A surface that sets a cluster of carboxylates beside a patch of leucines and alanines poses a mixed chemical problem. A binder has to make up for the water it strips from charged groups while also fitting against nonpolar ones. The target here is a YCII-related domain-containing protein from Micrococcales, and the binder is a nanobody. All structures and binding outcomes below are computer predictions, not measurements.

Target sequence: MIAVIASFTDDPARLELRPRHRERLVELHEQGLVVAAGPFGDQSGSLVLFDTDDLDEVRAAIDADPYYSAPGVTVETIQPWSIIAGAIG

Starting nanobody: EVKLVESGGGLVQPGGSLRLSCAASGFTVSYSIMGWYRQTPGKQRDLVADIKASGTTNYGDSVKGRFTISRDNTKNTVYLQMNSLKPEDTAVYYCARRRIKGGLGIFYWGQGTQVTVSS

Folding the sequences together gives this model.
Amino acid sequence: MIAVIASFTDDPARLELRPRHRERLVELHEQGLVVAAGPFGDQSGSLVLFDTDDLDEVRAAIDADPYYSAPGVTVETIQPWSIIAGAIG
Amino acid sequence: EVKLVESGGGLVQPGGSLRLSCAASGFTVSYSIMGWYRQTPGKQRDLVADIKASGTTNYGDSVKGRFTISRDNTKNTVYLQMNSLKPEDTAVYYCARRRIKGGLGIFYWGQGTQVTVSS
């Protein structure tokens, strides 16, 4: 799996793009590329878990989403991630 | 569900050209590793060409310079342009999606399309 962490600032552009971004995450989940996605509890950022080991697949998905290029959104982390304990999904 | 449908195969003379198409559904082609493979009776499927999400392409040695893999993201479709065809190119051609999970390559296959190069 690959974890993507973004951080947010208050910007109207981010909020304008958020509804379509959330629809897209549901679509990618239905396609099996995203296993889980959501904001942090304090709304300071988000975590998306991709069900792939291919960084190029993840980068292509991020580059295709205007939300990740919007003012008020910064992609902080794109990192391989593995479950050692528990299950997701 | 993942579905791959090949088309464009047929009979062609040596030196001729064909264009294969692979219509995909259930996933996004432009984010995926897509490829064309070919198989003759009694042999394993051999890589013909692949294209990564980045757009980077790779070709089998016997088809370099003659075949071109491409994609149309608006149609979720992958193509194989085959030029300067030779009798040795005769095979069943398969479209494939490759995923990399748990250090393993996982393949999803189409049903294949026959290409026959003969006088």

Numbering runs sequentially along each chain and follows no antibody scheme. At the start, the binder's CDR1 meets the target's helices, CDR2 rests against target D56, and CDR3 follows the target loop from D51 to D53. Each step mutates the parent sequence, meaning the best design so far, and only an improvement replaces it.

The first step is Y31->L. This CDR1 tyrosine hydrogen-bonds to target R24 and lies against L28, A60, A61 and A64. For the variant, the interface is predicted to bind worse. No reliable bound arrangement emerges, so this parent may depend on the tyrosine's broad contact or its hydrogen bond.

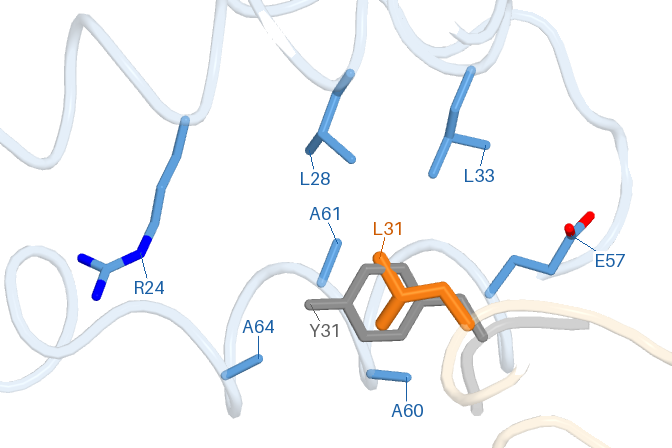
Y31->L is shown with the old side chain in gray, the new one in orange, and target residues including R24, L28, A60 and A61 in blue. In every panel, a dashed line is a polar contact in that particular model; the text counts only contacts that most of the models share.

K52->R/R98->L changes a CDR2 lysine that grazes target D56 and a CDR3 arginine with no lasting target contact. In the model, the pair likely favors complex formation, and both mutations join the parent sequence. Neither new side chain holds a steady contact, but the backbone of binder I100 gains a hydrogen bond to target T52. The benefit may come through loop shape, and neither mutation can be credited alone.

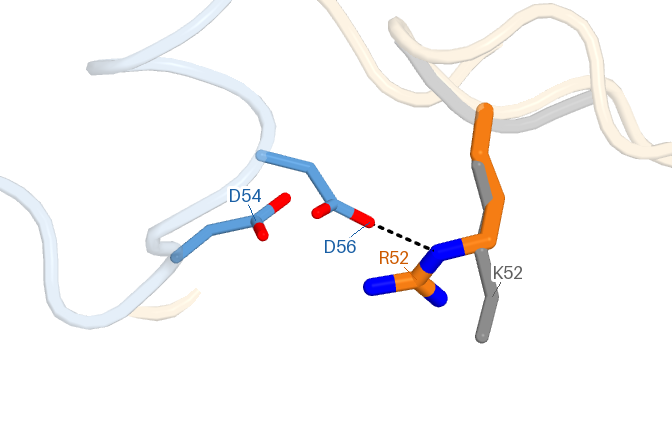
K52->R is shown with target D54 and D56.

Y31->R replaces the ring that lies on target L28, A60, A61 and A64. With it, the predicted association seems to deteriorate sharply. The binder finds no convincing placement, plausibly because a charged group is costly to bury against leucine and alanine.

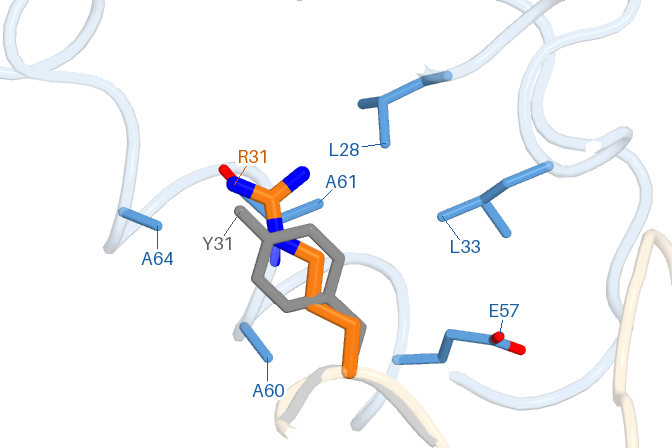
Y31->R is overlaid on the parent's pose beside target L28, A60, A61 and A64.

G102->R adds a side chain to a CDR3 residue whose backbone hydrogen-bonds to target D53. Carrying it, the binder forms a modelled interaction stronger than the parent's, so it is kept. The arginine preserves the backbone bond and adds a salt bridge to target D51, which probably explains the gain.

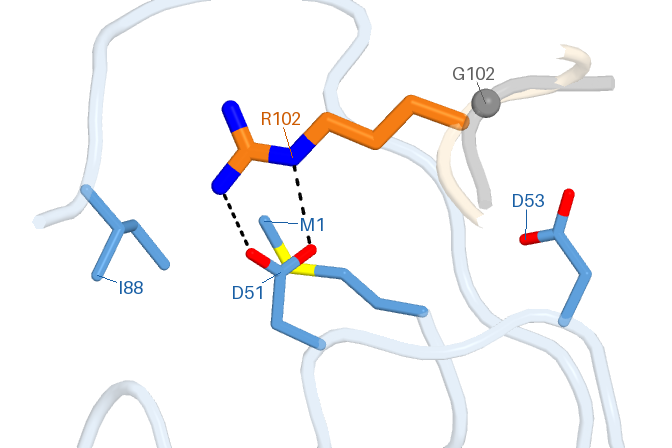
G102->R is shown with target M1, D51, D53 and I88.

R102->W/G103->R alters that arginine and the next glycine, both bonded through their backbones to target D53. For this variant, the interface is expected to bind far worse, and no dependable complex forms in the model. Losing the salt bridge, adding a bulky ring and giving up glycine's flexibility could each contribute.

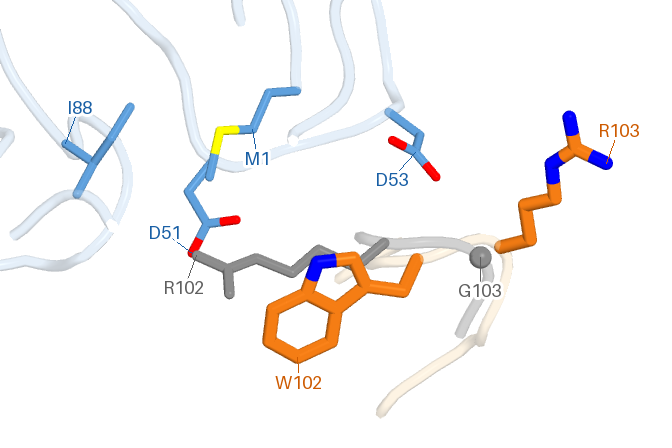
R102->W/G103->R is shown with target D51 and D53.

In R97->K/I100->H, the old arginine has no persistent target contact, while the isoleucine's backbone bonds to target T52 and D53. The pair likely disfavors complex formation, by a wide computed margin. The binder's position becomes uncertain. CDR3 may be distorted, though the two effects cannot be separated.

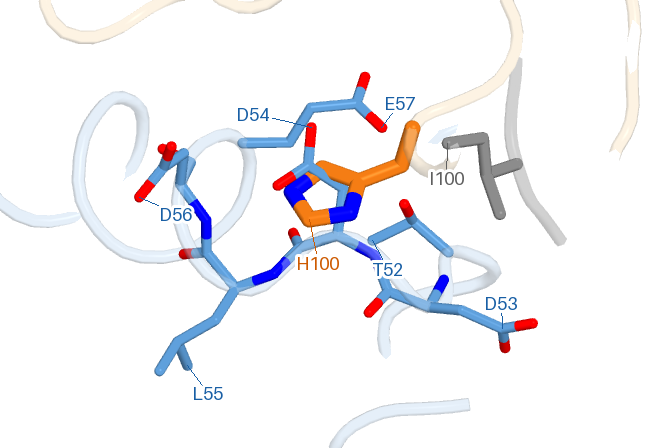
I100->H is overlaid on the parent's pose near target T52, D53 and D54.

R97->L changes that noncontacting arginine alone. With it, the modelled association seems to deteriorate greatly. The leucine makes no lasting contact either, but binder R99 trades hydrogen bonds to the target backbone at G32 and D51 for one at Q31. Binder I100 loses its bond to target T52 and settles against D53. This suggests that R97 helps position the residues that do touch the target.

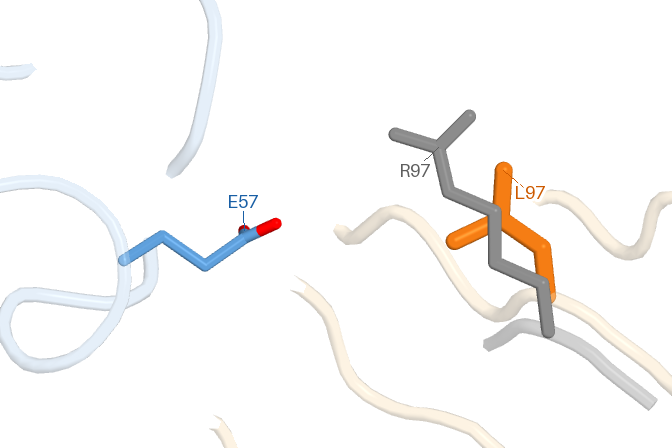
R97->L is shown with target E57.

S54->D/K101->V replaces a CDR2 serine that brushes target D56 and a CDR3 lysine that packs and forms a salt bridge with target D51. Carrying both, the binder has a weaker predicted interaction than the parent. The new aspartate sits near the like charge of D56, the valine only skims target D51 and D53, and binder R99 loses its bond to target G32. Added repulsion and lost attraction are both plausible causes.

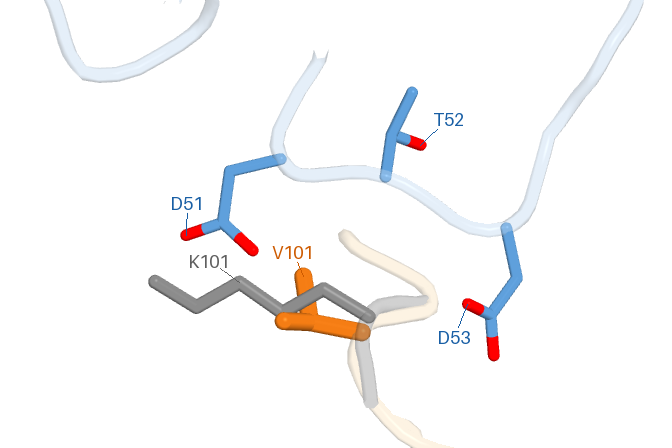
K101->V is shown with target D51, T52 and D53.

R97->H returns to the arginine that lacks a steady target partner. For this variant, the interface is computed to bind worse. Histidine also has no regular contact, and binder R99 again shifts from target G32 and D51 to Q31. The same shift with two different replacements supports an indirect, structural role for R97.

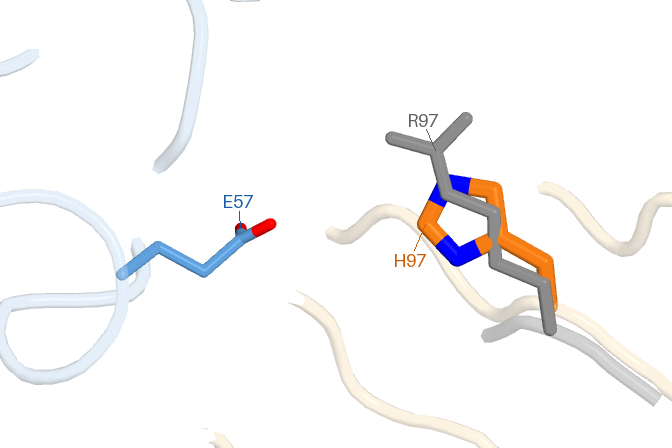
R97->H is shown with target E57.

Y31->L is now made in the current parent, where the tyrosine bonds to target R24 and covers L28, L33, A60, A61 and A64. The mutation likely favors complex formation, with a large predicted gain, and is carried forward. Leucine nestles against target L33, A60 and A61. Binder T28 gains a backbone hydrogen bond to target Q31, and binder R52 a salt bridge to target D56.

This same mutation lost ground in the first step, before K52->R, R98->L and G102->R were present. Perhaps a better anchored binder can spare the tyrosine and settle closer around a smaller side chain. A mutation's value can depend on its background.

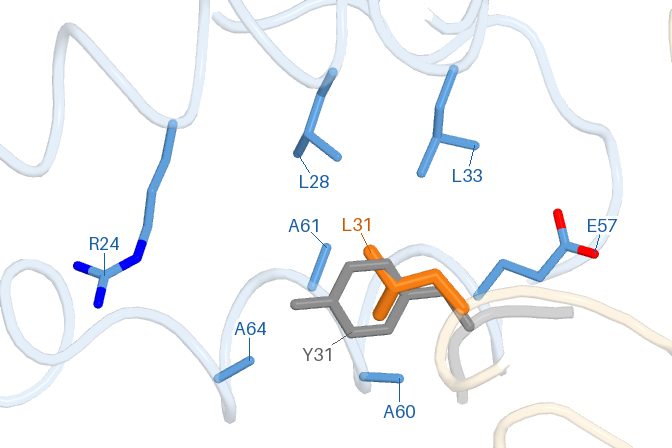
Y31->L is shown with target R24, L28, L33, A60 and A61.

A53->G removes a CDR2 methyl group that rests on target D56 and E57. With it, the predicted association seems to deteriorate markedly. Glycine only grazes target A60, binder L31 loses contact with target L33, and the bridge from binder R52 to target D56 disappears. Alanine probably both fills a small space and steadies the loop.

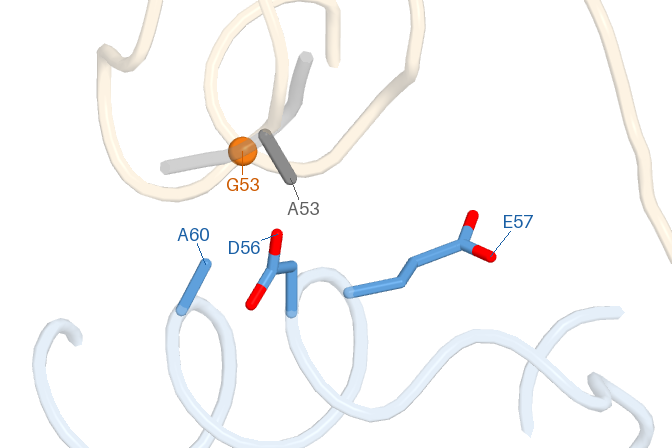
A53->G is shown with target D56, E57 and A60.

I100->L swaps isomers at a residue whose backbone bonds to target T52 and D53. Carrying it, the binder forms a modelled interaction that roughly matches the parent's, and isoleucine stays. Both bonds persist, as one might expect when the main chain makes the contacts.

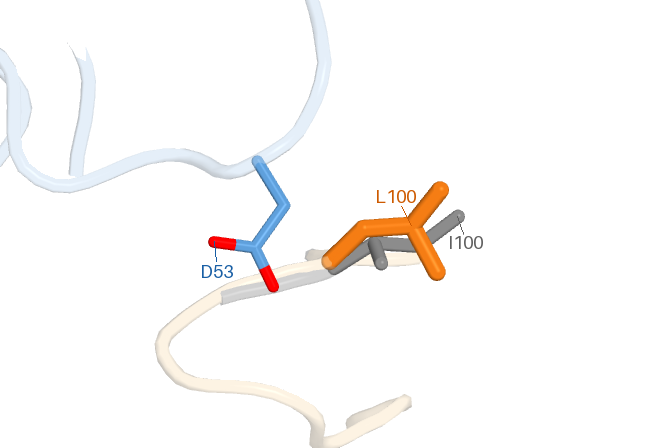
I100->L is shown with target D53.

L31->N/A53->Y changes the leucine on target L33, A60 and A61 and the alanine on target D56 and E57. For this variant, the interface is predicted to bind far worse. No trustworthy pose results. A polar amide may suit the nonpolar patch poorly, and tyrosine may be too large for the alanine's space.

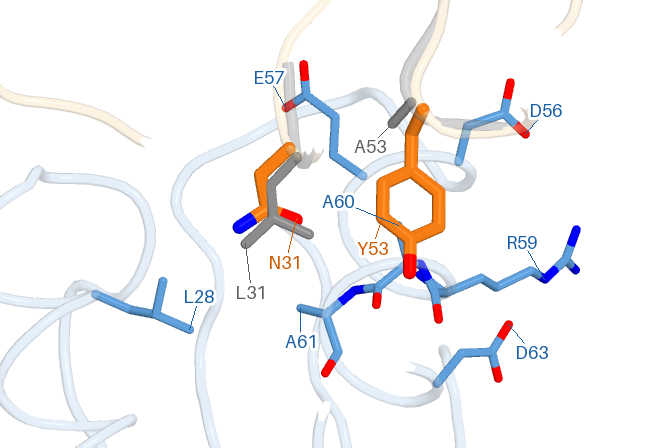
L31->N/A53->Y is overlaid on the parent's pose near target D56, E57, A60 and A61.

I33->N/R102->M replaces a CDR1 isoleucine in glancing contact with target D54 and E57, along with the arginine paired with target D51. In the model, the pair likely disfavors complex formation strongly. Asparagine hydrogen-bonds to target D54, and methionine keeps the backbone bond to D53, but the salt bridge is gone and binder L31 leaves target L33. The new hydrogen bond apparently cannot repay those losses.

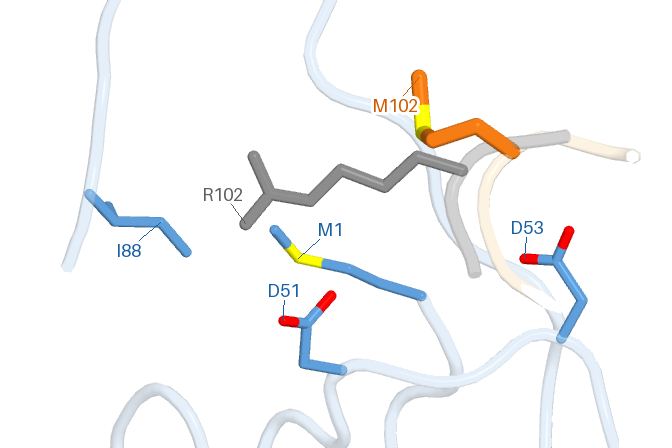
R102->M is shown with target D51 and D53.

L31->K changes the leucine seated on target L33, A60 and A61. With it, the computed association seems to deteriorate severely. The binder has no well-defined placement, which, as with arginine here, suggests that this patch resists a charge despite the acids nearby.

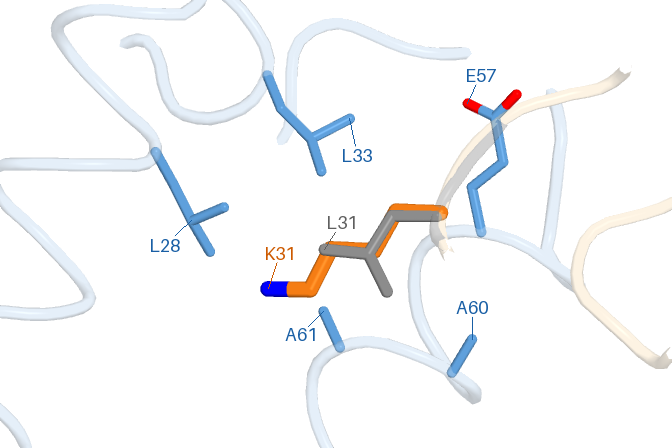
L31->K is overlaid on the parent's pose beside target L33, A60 and A61.

L31->W/K101->Y puts aromatic rings in place of that leucine and the lysine paired with target D51. Carrying them, the binder has a much weaker predicted interaction than the parent. Its bound geometry is unresolved, so crowding at the patch and loss of the salt bridge remain possibilities only.

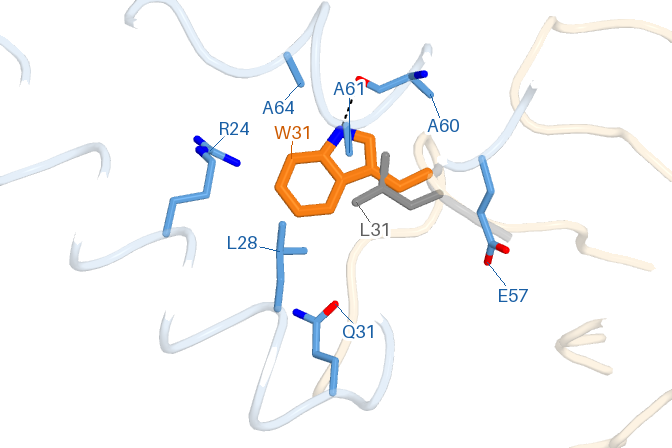
L31->W is shown with target R24, L28, A60 and A61.

A53->L enlarges the side chain lying against target D56 and E57. For this variant, the interface is expected to bind far worse. The model cannot place the binder reliably. Taken with the glycine result, this points to a space that fits about one methyl group.

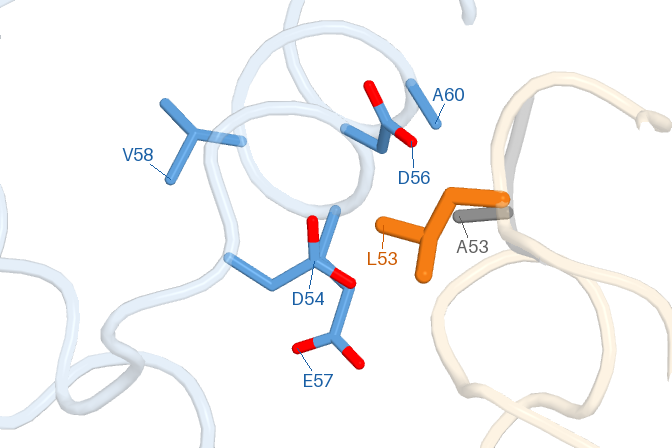
A53->L is overlaid on the parent's pose beside target D56, E57 and A60.

A53->V/G103->Y changes the same alanine and the glycine whose backbone bonds to target D53. The pair likely disfavors complex formation, with a large predicted loss. No credible pose is found, and added bulk at either position could be responsible.

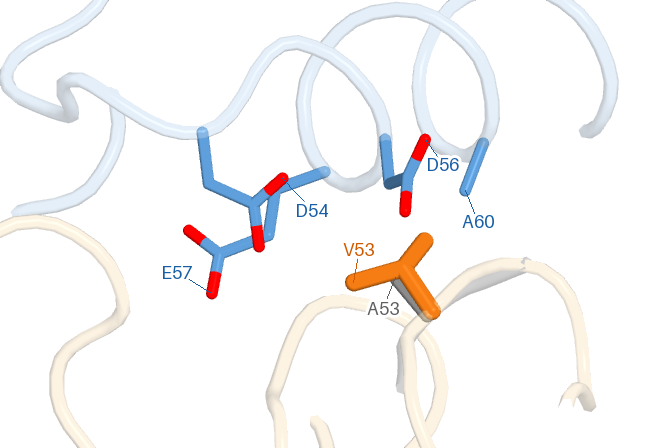
A53->V is overlaid on the parent's pose beside target D54, D56 and E57.

R102->H/G103->N replaces two residues with backbone bonds to target D53, the arginine also pairing with D51. With these mutations, the modelled association seems to deteriorate steeply. Both backbone bonds survive, but the salt bridge does not. Histidine is shorter and mostly neutral, which may explain the loss, though replacing glycine could also strain the loop.

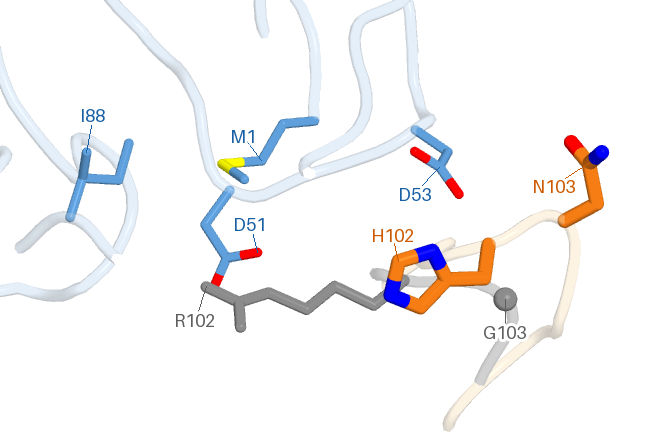
R102->H/G103->N is shown with target D51 and D53.

The best design overall carries Y31->L/K52->R/R98->L/G102->R. It is predicted to bind far better than the start, and its interface is modelled with confidence.

Final nanobody: EVKLVESGGGLVQPGGSLRLSCAASGFTVSLSIMGWYRQTPGKQRDLVADIRASGTTNYGDSVKGRFTISRDNTKNTVYLQMNSLKPEDTAVYYCARLRIKRGLGIFYWGQGTQVTVSS

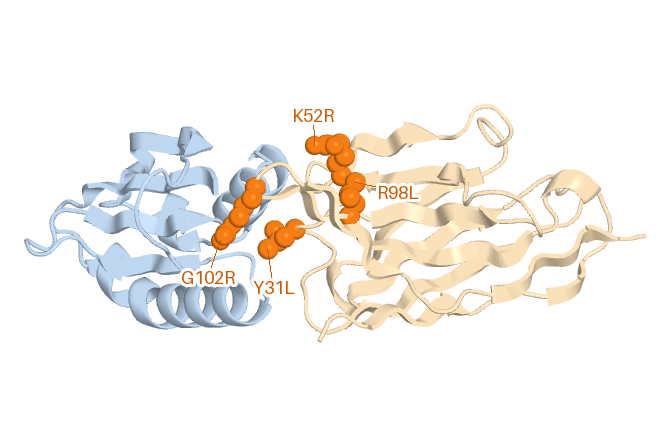
The final complex is shown with the target in pale blue, the binder in pale orange, and side chains that differ from the start as orange spheres.

The predictions favor a binder that meets this target's acids with positive side chains: K101 and R102 on target D51, and R52 on target D54 and D56. Hydrogen bonds accompany these pairs. The binder backbone at 100, 102 and 103 holds target D53, binder R99 reaches the target backbone at G32 and D51, and binder T28 bonds to target Q31. Position 100 accepts isoleucine or leucine, while R97 appears to support the loop without a steady contact of its own.

Against the helices, the predictions favor modest nonpolar side chains: alanine at binder position 53 and, once the other retained mutations are present, leucine at 31. They argue against a positive charge at 31, against shrinking or enlarging 53, and against replacing R97. On the less direct evidence of paired mutations, they also favor keeping G103, preserving the charges at 101 and 102, and avoiding an acid at binder position 54.